The target is a DUF6894 domain-containing protein from Microvirga, or possibly one domain of it. Its binding site combines an alanine-rich helical surface with a neighbouring strand whose edge is available for backbone pairing.

Target sequence: MPRFYFDVRDGAKFMPDDAGVELDSLEAAQRVAAEAAAEAAAKIGQDCLLQDDAQDVRVEVRNEHRQRVLTVTVSLEIHRVEPPPCA

The starting design is an 84-residue minibinder: NNSISIAVFLEIFRTYAKDGTEVLPPLRVNLEIETIGGELPDETAEELAREFARRFARDMTERLNANAAEDDKVTMKLVEQERQ

Co-folded model of the target and the binder:
Amino acid sequence: MPRFYFDVRDGAKFMPDDAGVELDSLEAAQRVAAEAAAEAAAKIGQDCLLQDDAQDVRVEVRNEHRQRVLTVTVSLEIHRVEPPPCA
Amino acid sequence: NNSISIAVFLEIFRTYAKDGTEVLPPLRVNLEIETIGGELPDETAEELAREFARRFARDMTERLNANAAEDDKVTMKLVEQERQ
């Protein structure tokens, strides 16, 4: 079964995945990467709310041949859809 | 190669035991997924974004409530999901 490695970038920190996970397909890796991205984003998301700072994380997936095959990037910010009318 | 960007919007509600519920400005979460050598159909990307949003809202709500007073609660709801 192919093995995929899920590296996480969180601001300036790089957290390589040395163990990896055996998964049946790239489609399975996509789901695992999205879940990893959600976990990493939730960890820093409190800072986004408290400090009104944009935050981002990235999950980079490598295959057994050290090739990057998938990237999930999450950007968080407080949403300013439209300024209210002056009235 | 496929690349897709999806914006996810979550409303945040803070309920105070004695003061009622406050609606905070929504979080915008932009999710960009890029595959190399594989397919990423739009339907699959949207499903991944929904799964991401549920997990993110759940985990973040838990973190926000871990620091809240016992009688104060934070909830997050997915408002909409928009492909970029």

The binder's second strand pairs with the target's strand from Val69 to His79, while its helix lies along the target from Gln30 to Leu49. Each round tests one mutation against the baseline, the best design so far. All structures and binding effects here come from computation, with nothing measured.

Is the binder predicted to be stronger with Glu39 changed to Gln? No, weaker. This loop residue hydrogen-bonds through its backbone to the target's Gln30, whereas glutamine only grazes it. Removing the charge may shift the loop enough to break that bond.

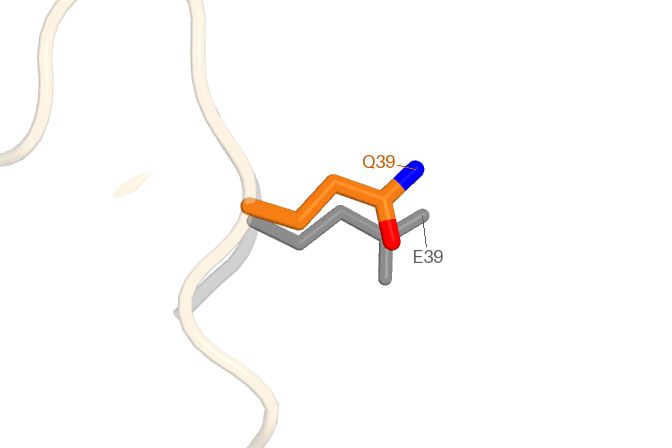
Binder Glu39 to Gln, with the old side chain gray and the new one orange; target residues, blue in these close-ups, are too distant to appear here. These views use one predicted model apiece and draw its polar contacts as dashes; the text follows the consensus of the predictions, so the two can differ.

In the model, does Arg28 to Phe tighten or loosen the complex? It loosens it. On the pairing strand, arginine forms a salt bridge with the target's Glu77 and rests against His79. Phenylalanine keeps the backbone bond to Glu77 and touches both residues, but the lost charge pairing probably outweighs that packing.

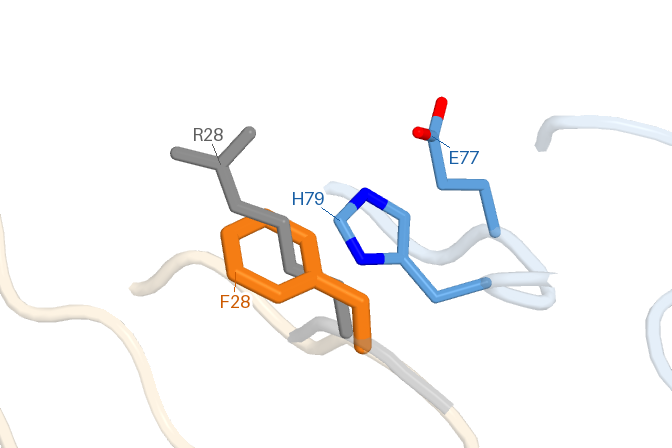
Arg28 to Phe, beside target Glu77 and His79.

Is Ile33 to Asn a predicted gain or loss for binding? Seemingly a large loss. Isoleucine reaches from the pairing strand to the target's Val72, and with asparagine the model finds no reliable docked arrangement. A polar amide likely suits this greasy spot poorly, and asparagine also favors strands less.

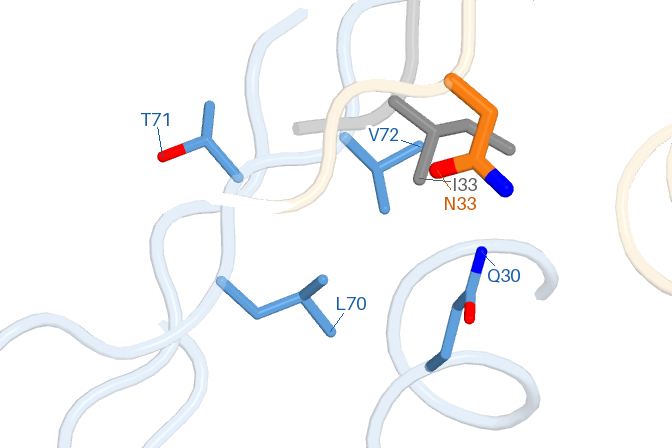
Ile33 to Asn, with target Gln30, Leu70, Thr71 and Val72.

True or false: Phe52 to Lys strengthens predicted binding. False; it gets far weaker. From the binder's helix, the ring covers the target's Ala37, Ala38 and Val74. The lysine variant cannot be placed with confidence, plausibly because these nonpolar residues offer a buried charge no partner.

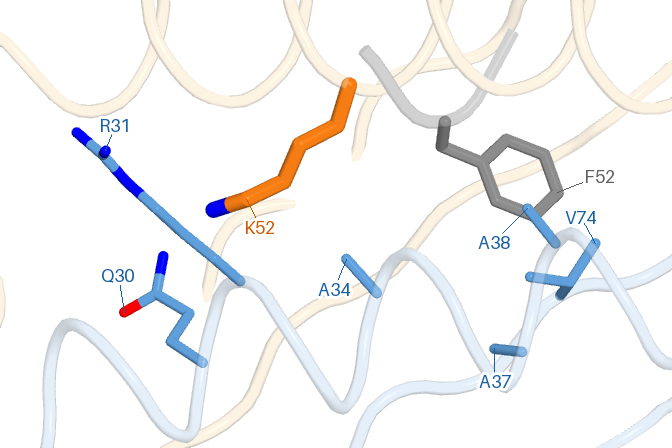
Phe52 to Lys, among target residues including Ala37, Ala38 and Val74.

Does Asn67 to Thr make a stronger binder in the model? No, an equivalent one. Either residue at this loop position only brushes the target's Gln46, so little seems to be at stake. The baseline keeps asparagine.

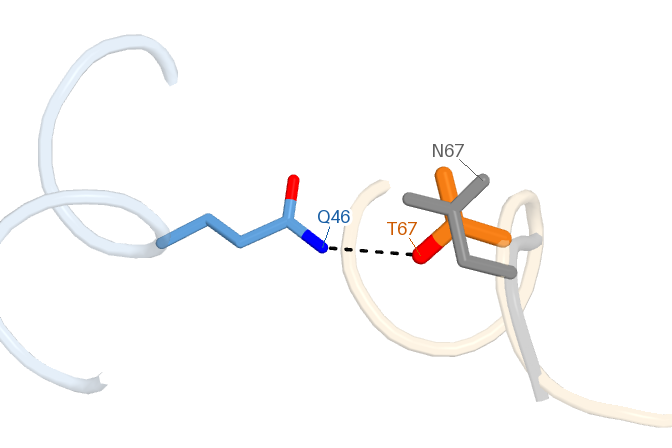
Asn67 to Thr, near target Gln46.

Does Phe56 to His tighten or loosen the computed complex? It loosens it severely. One helical turn beyond Phe52, this ring sits against the target's Ala41, Ala42 and Leu76. Histidine leaves the binding arrangement uncertain. Though aromatic, it is smaller and more polar, and probably makes a poor cover for this hydrophobic patch.

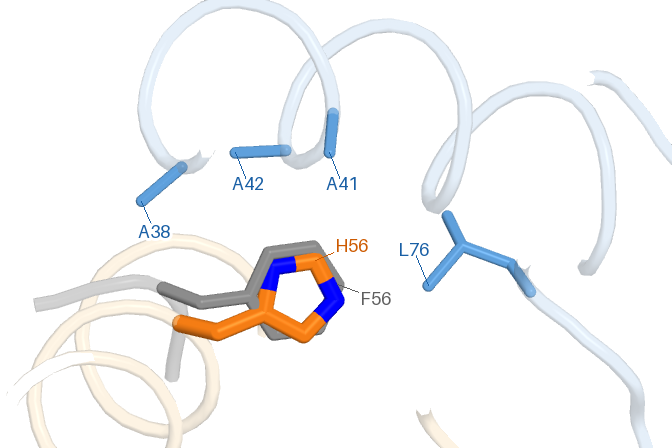
Phe56 to His, with target Ala38, Ala41, Ala42 and Leu76.

Would Lys18 to Pro count as a gain or a loss in predicted binding? Seemingly a gain, and Pro18 joins the baseline. Neither residue makes lasting contact with the target from this loop, though the binder's Leu31 now meets the target's Val72. Proline may stiffen the loop in a useful shape, but the contacts alone do not explain the result.

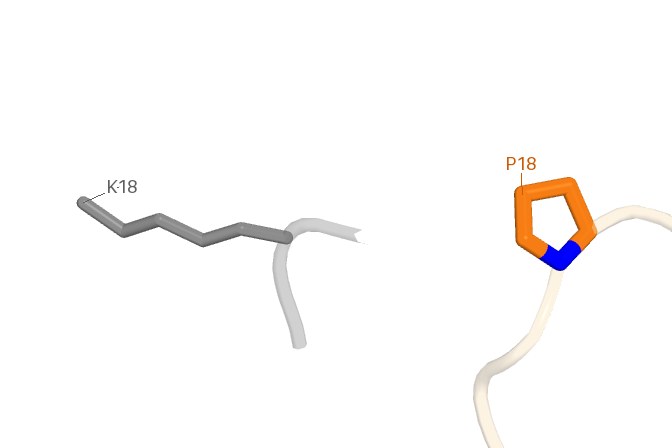
Lys18 to Pro, with the old binder overlaid on the new pose and no target residue near enough to draw.

True or false: Asn30 to Val improves modelled binding. False; it is essentially unchanged, and asparagine stays. Both residues hydrogen-bond to the target's Ser75 backbone to backbone, a strand pairing that needs no particular side chain.

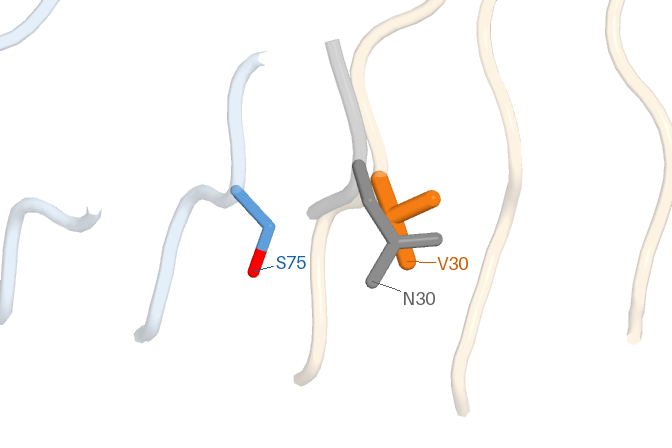
Asn30 to Val, opposite target Ser75.

Is the Phe56 to Leu variant expected to bind more strongly than the baseline? No, far more weakly. Leucine keeps the target's Ala41 and Ala42 but loses Ala38 and Leu76. Among other shifts, the binder's Arg55 loses a salt bridge to the target's Glu39. Together with histidine, this suggests that the site needs both the size and the nonpolar character of phenylalanine.

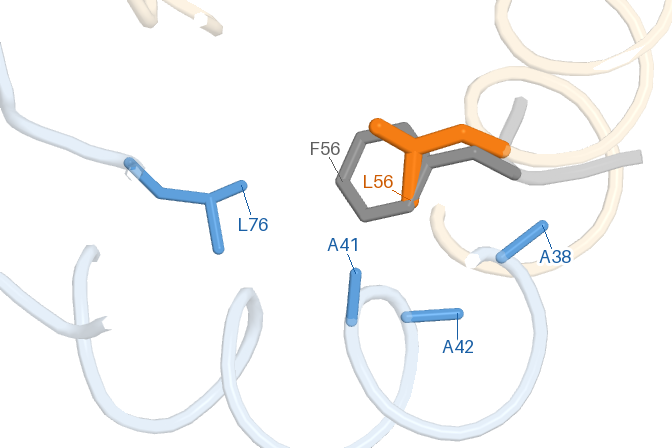
Phe56 to Leu, with target Ala38, Ala41, Ala42 and Leu76.

In the model, is the complex tighter or looser after Leu40 to Ser? Much looser. This loop leucine only skims the target's Gln30, and serine has no consistent contact. Elsewhere, the binder's Leu31 leaves the target's Val72, and Phe52 leaves Ala37. So large an effect from so slight a contact suggests that leucine supports the binder's own shape.

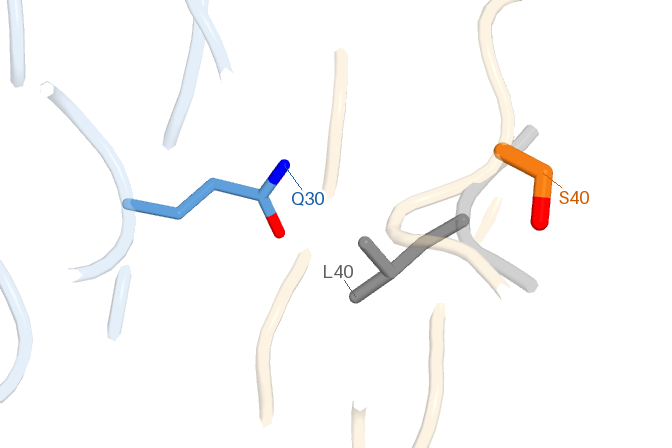
Leu40 to Ser, near target Gln30.

Is Phe52 to Trp a gain or a loss for computed binding? Seemingly neither; a wash. Tryptophan still covers the target's Ala37, Ala38 and Val74, and trades Ala41 for Ala34. The position appears to accept either large aromatic ring, and phenylalanine remains in the baseline.

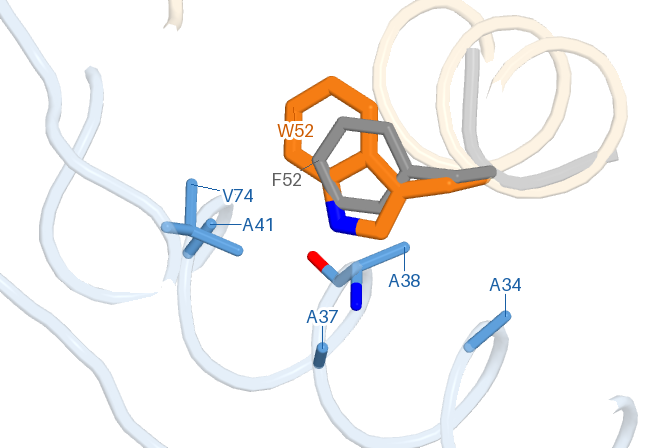
Phe52 to Trp, with target Ala34, Ala37, Ala38, Ala41 and Val74.

True or false: Leu40 to Phe is predicted to strengthen binding. False; binding gets weaker. The ring presses on the target's Gln30 more fully than leucine does, while Ile33 replaces Leu31 as the binder's contact with Val72. With both a small polar residue and a bulkier one faring worse, leucine's fit probably matters more than extra target contact.

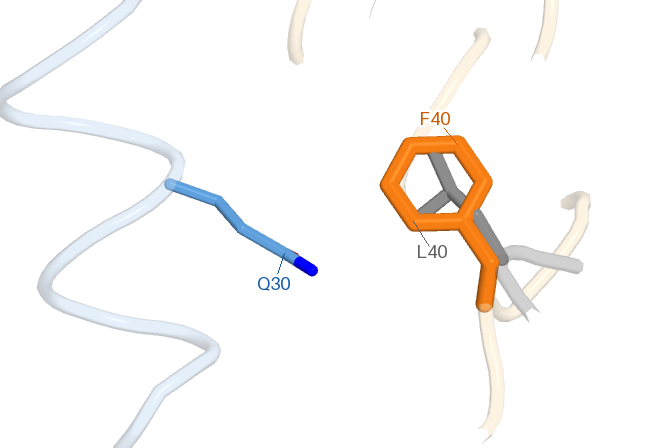
Leu40 to Phe, beside target Gln30.

Does Leu64 to Phe give a stronger predicted binder? No, a weaker one. Late in the binder's helix, leucine nestles against the target's Leu49. Phenylalanine gives that up and only grazes Gln46. The ring may fit this spot poorly, and new contacts from the binder's Leu27 to Leu76 and Glu77 apparently do not compensate.

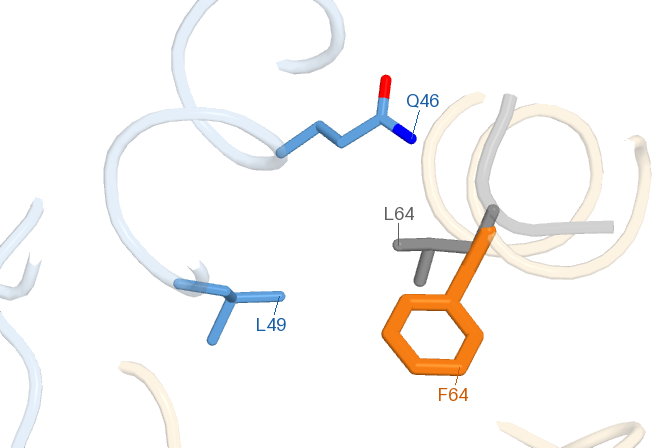
Leu64 to Phe, with target Gln46 and Leu49.

Does Arg63 to Lys tighten or loosen the modelled complex? Neither, so arginine stays. Both long, positive side chains extend from the helix to lie against the target's Ala42 and Lys43, apparently doing the same job.

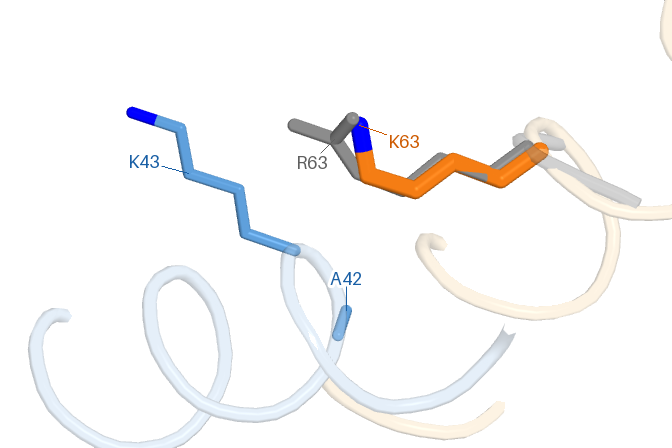
Arg63 to Lys, against target Ala42 and Lys43.

Is Glu51 to Ile a gain or a loss in the prediction? Seemingly a gain, and Ile51 enters the baseline alongside Pro18. Glutamate at this helix position hardly reaches the target's Arg31, whereas isoleucine packs against Arg31, Ala34 and Glu35. It probably extends the hydrophobic patch beside Phe52, using alanine and the carbon stems of the charged residues. Removing a negative charge near Glu35 may also help.

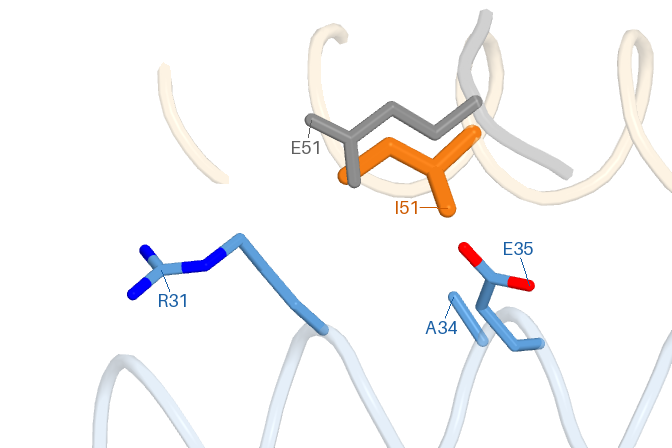
Glu51 to Ile, with target Arg31, Ala34 and Glu35.

True or false: Arg28 to Met strengthens binding in the model. False; it weakens. Methionine keeps the backbone bond and lies against the target's Glu77, but loses the salt bridge and the His79 contact. Phenylalanine kept His79 and still did worse than arginine, so the missing charge is the likely common cause.

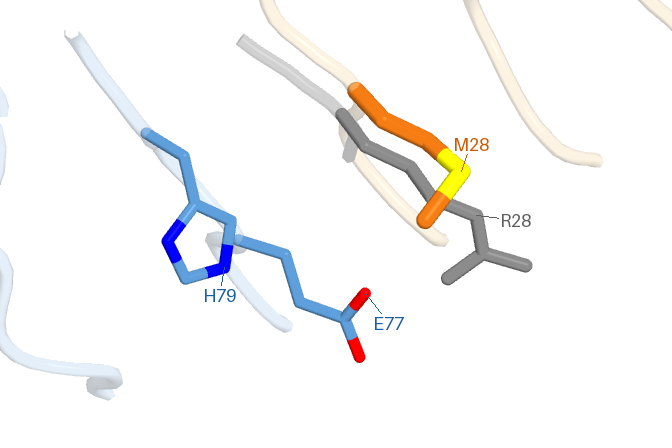
Arg28 to Met, beside target Glu77 and His79.

Is the Arg63 to Ser variant computed to be a stronger binder? No, weaker. Arginine lies along the target's Ala42 and Lys43, while serine just brushes Ala42 and Gln46. The binder's Leu27 also loses the target's Leu49. Since lysine is tolerated, reach seems important, although these variants do not separate length from charge.

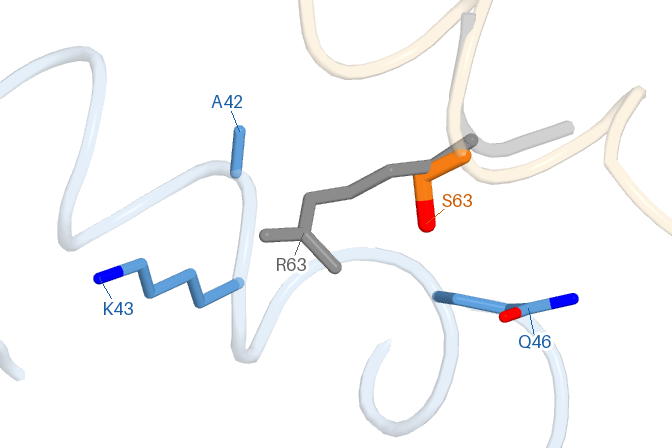
Arg63 to Ser, with target Ala42, Lys43 and Gln46.

The best design overall carries Lys18 to Pro and Glu51 to Ile. It is predicted to bind far better than the starting design, with a confidently modelled interface.

Final sequence: NNSISIAVFLEIFRTYAPDGTEVLPPLRVNLEIETIGGELPDETAEELARIFARRFARDMTERLNANAAEDDKVTMKLVEQERQ

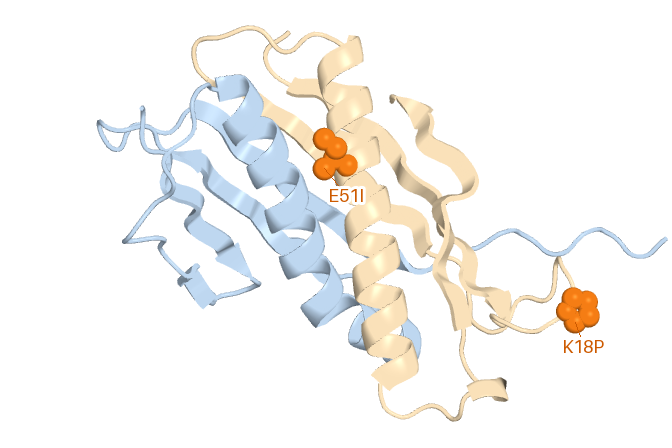
The final complex, with the target pale blue, the binder pale orange and the side chains that differ from the start as orange spheres.

For this target, the predictions favor a binder that pairs a strand along Val69 to His79 and covers the alanine-rich helix with well-fitted nonpolar side chains. On the binder's helix, that means phenylalanine or tryptophan at 52, phenylalanine at 56, isoleucine at 51 and leucine at 64, with a long arginine or lysine at 63. On its strand, they favor isoleucine at 33 and arginine at 28 to pair with the target's Glu77. In its loops, Pro18, Glu39 and Leu40 are preferred despite little direct side-chain contact, while positions 30 and 67 tolerate the swaps tried.

The predictions argue against polar or charged replacements at binder positions 33, 52 and 56, shorter side chains at 56 and 63, and giving up the charge at 28. Added bulk is no sure route to better modelled binding either, as phenylalanine at 40 and 64 shows.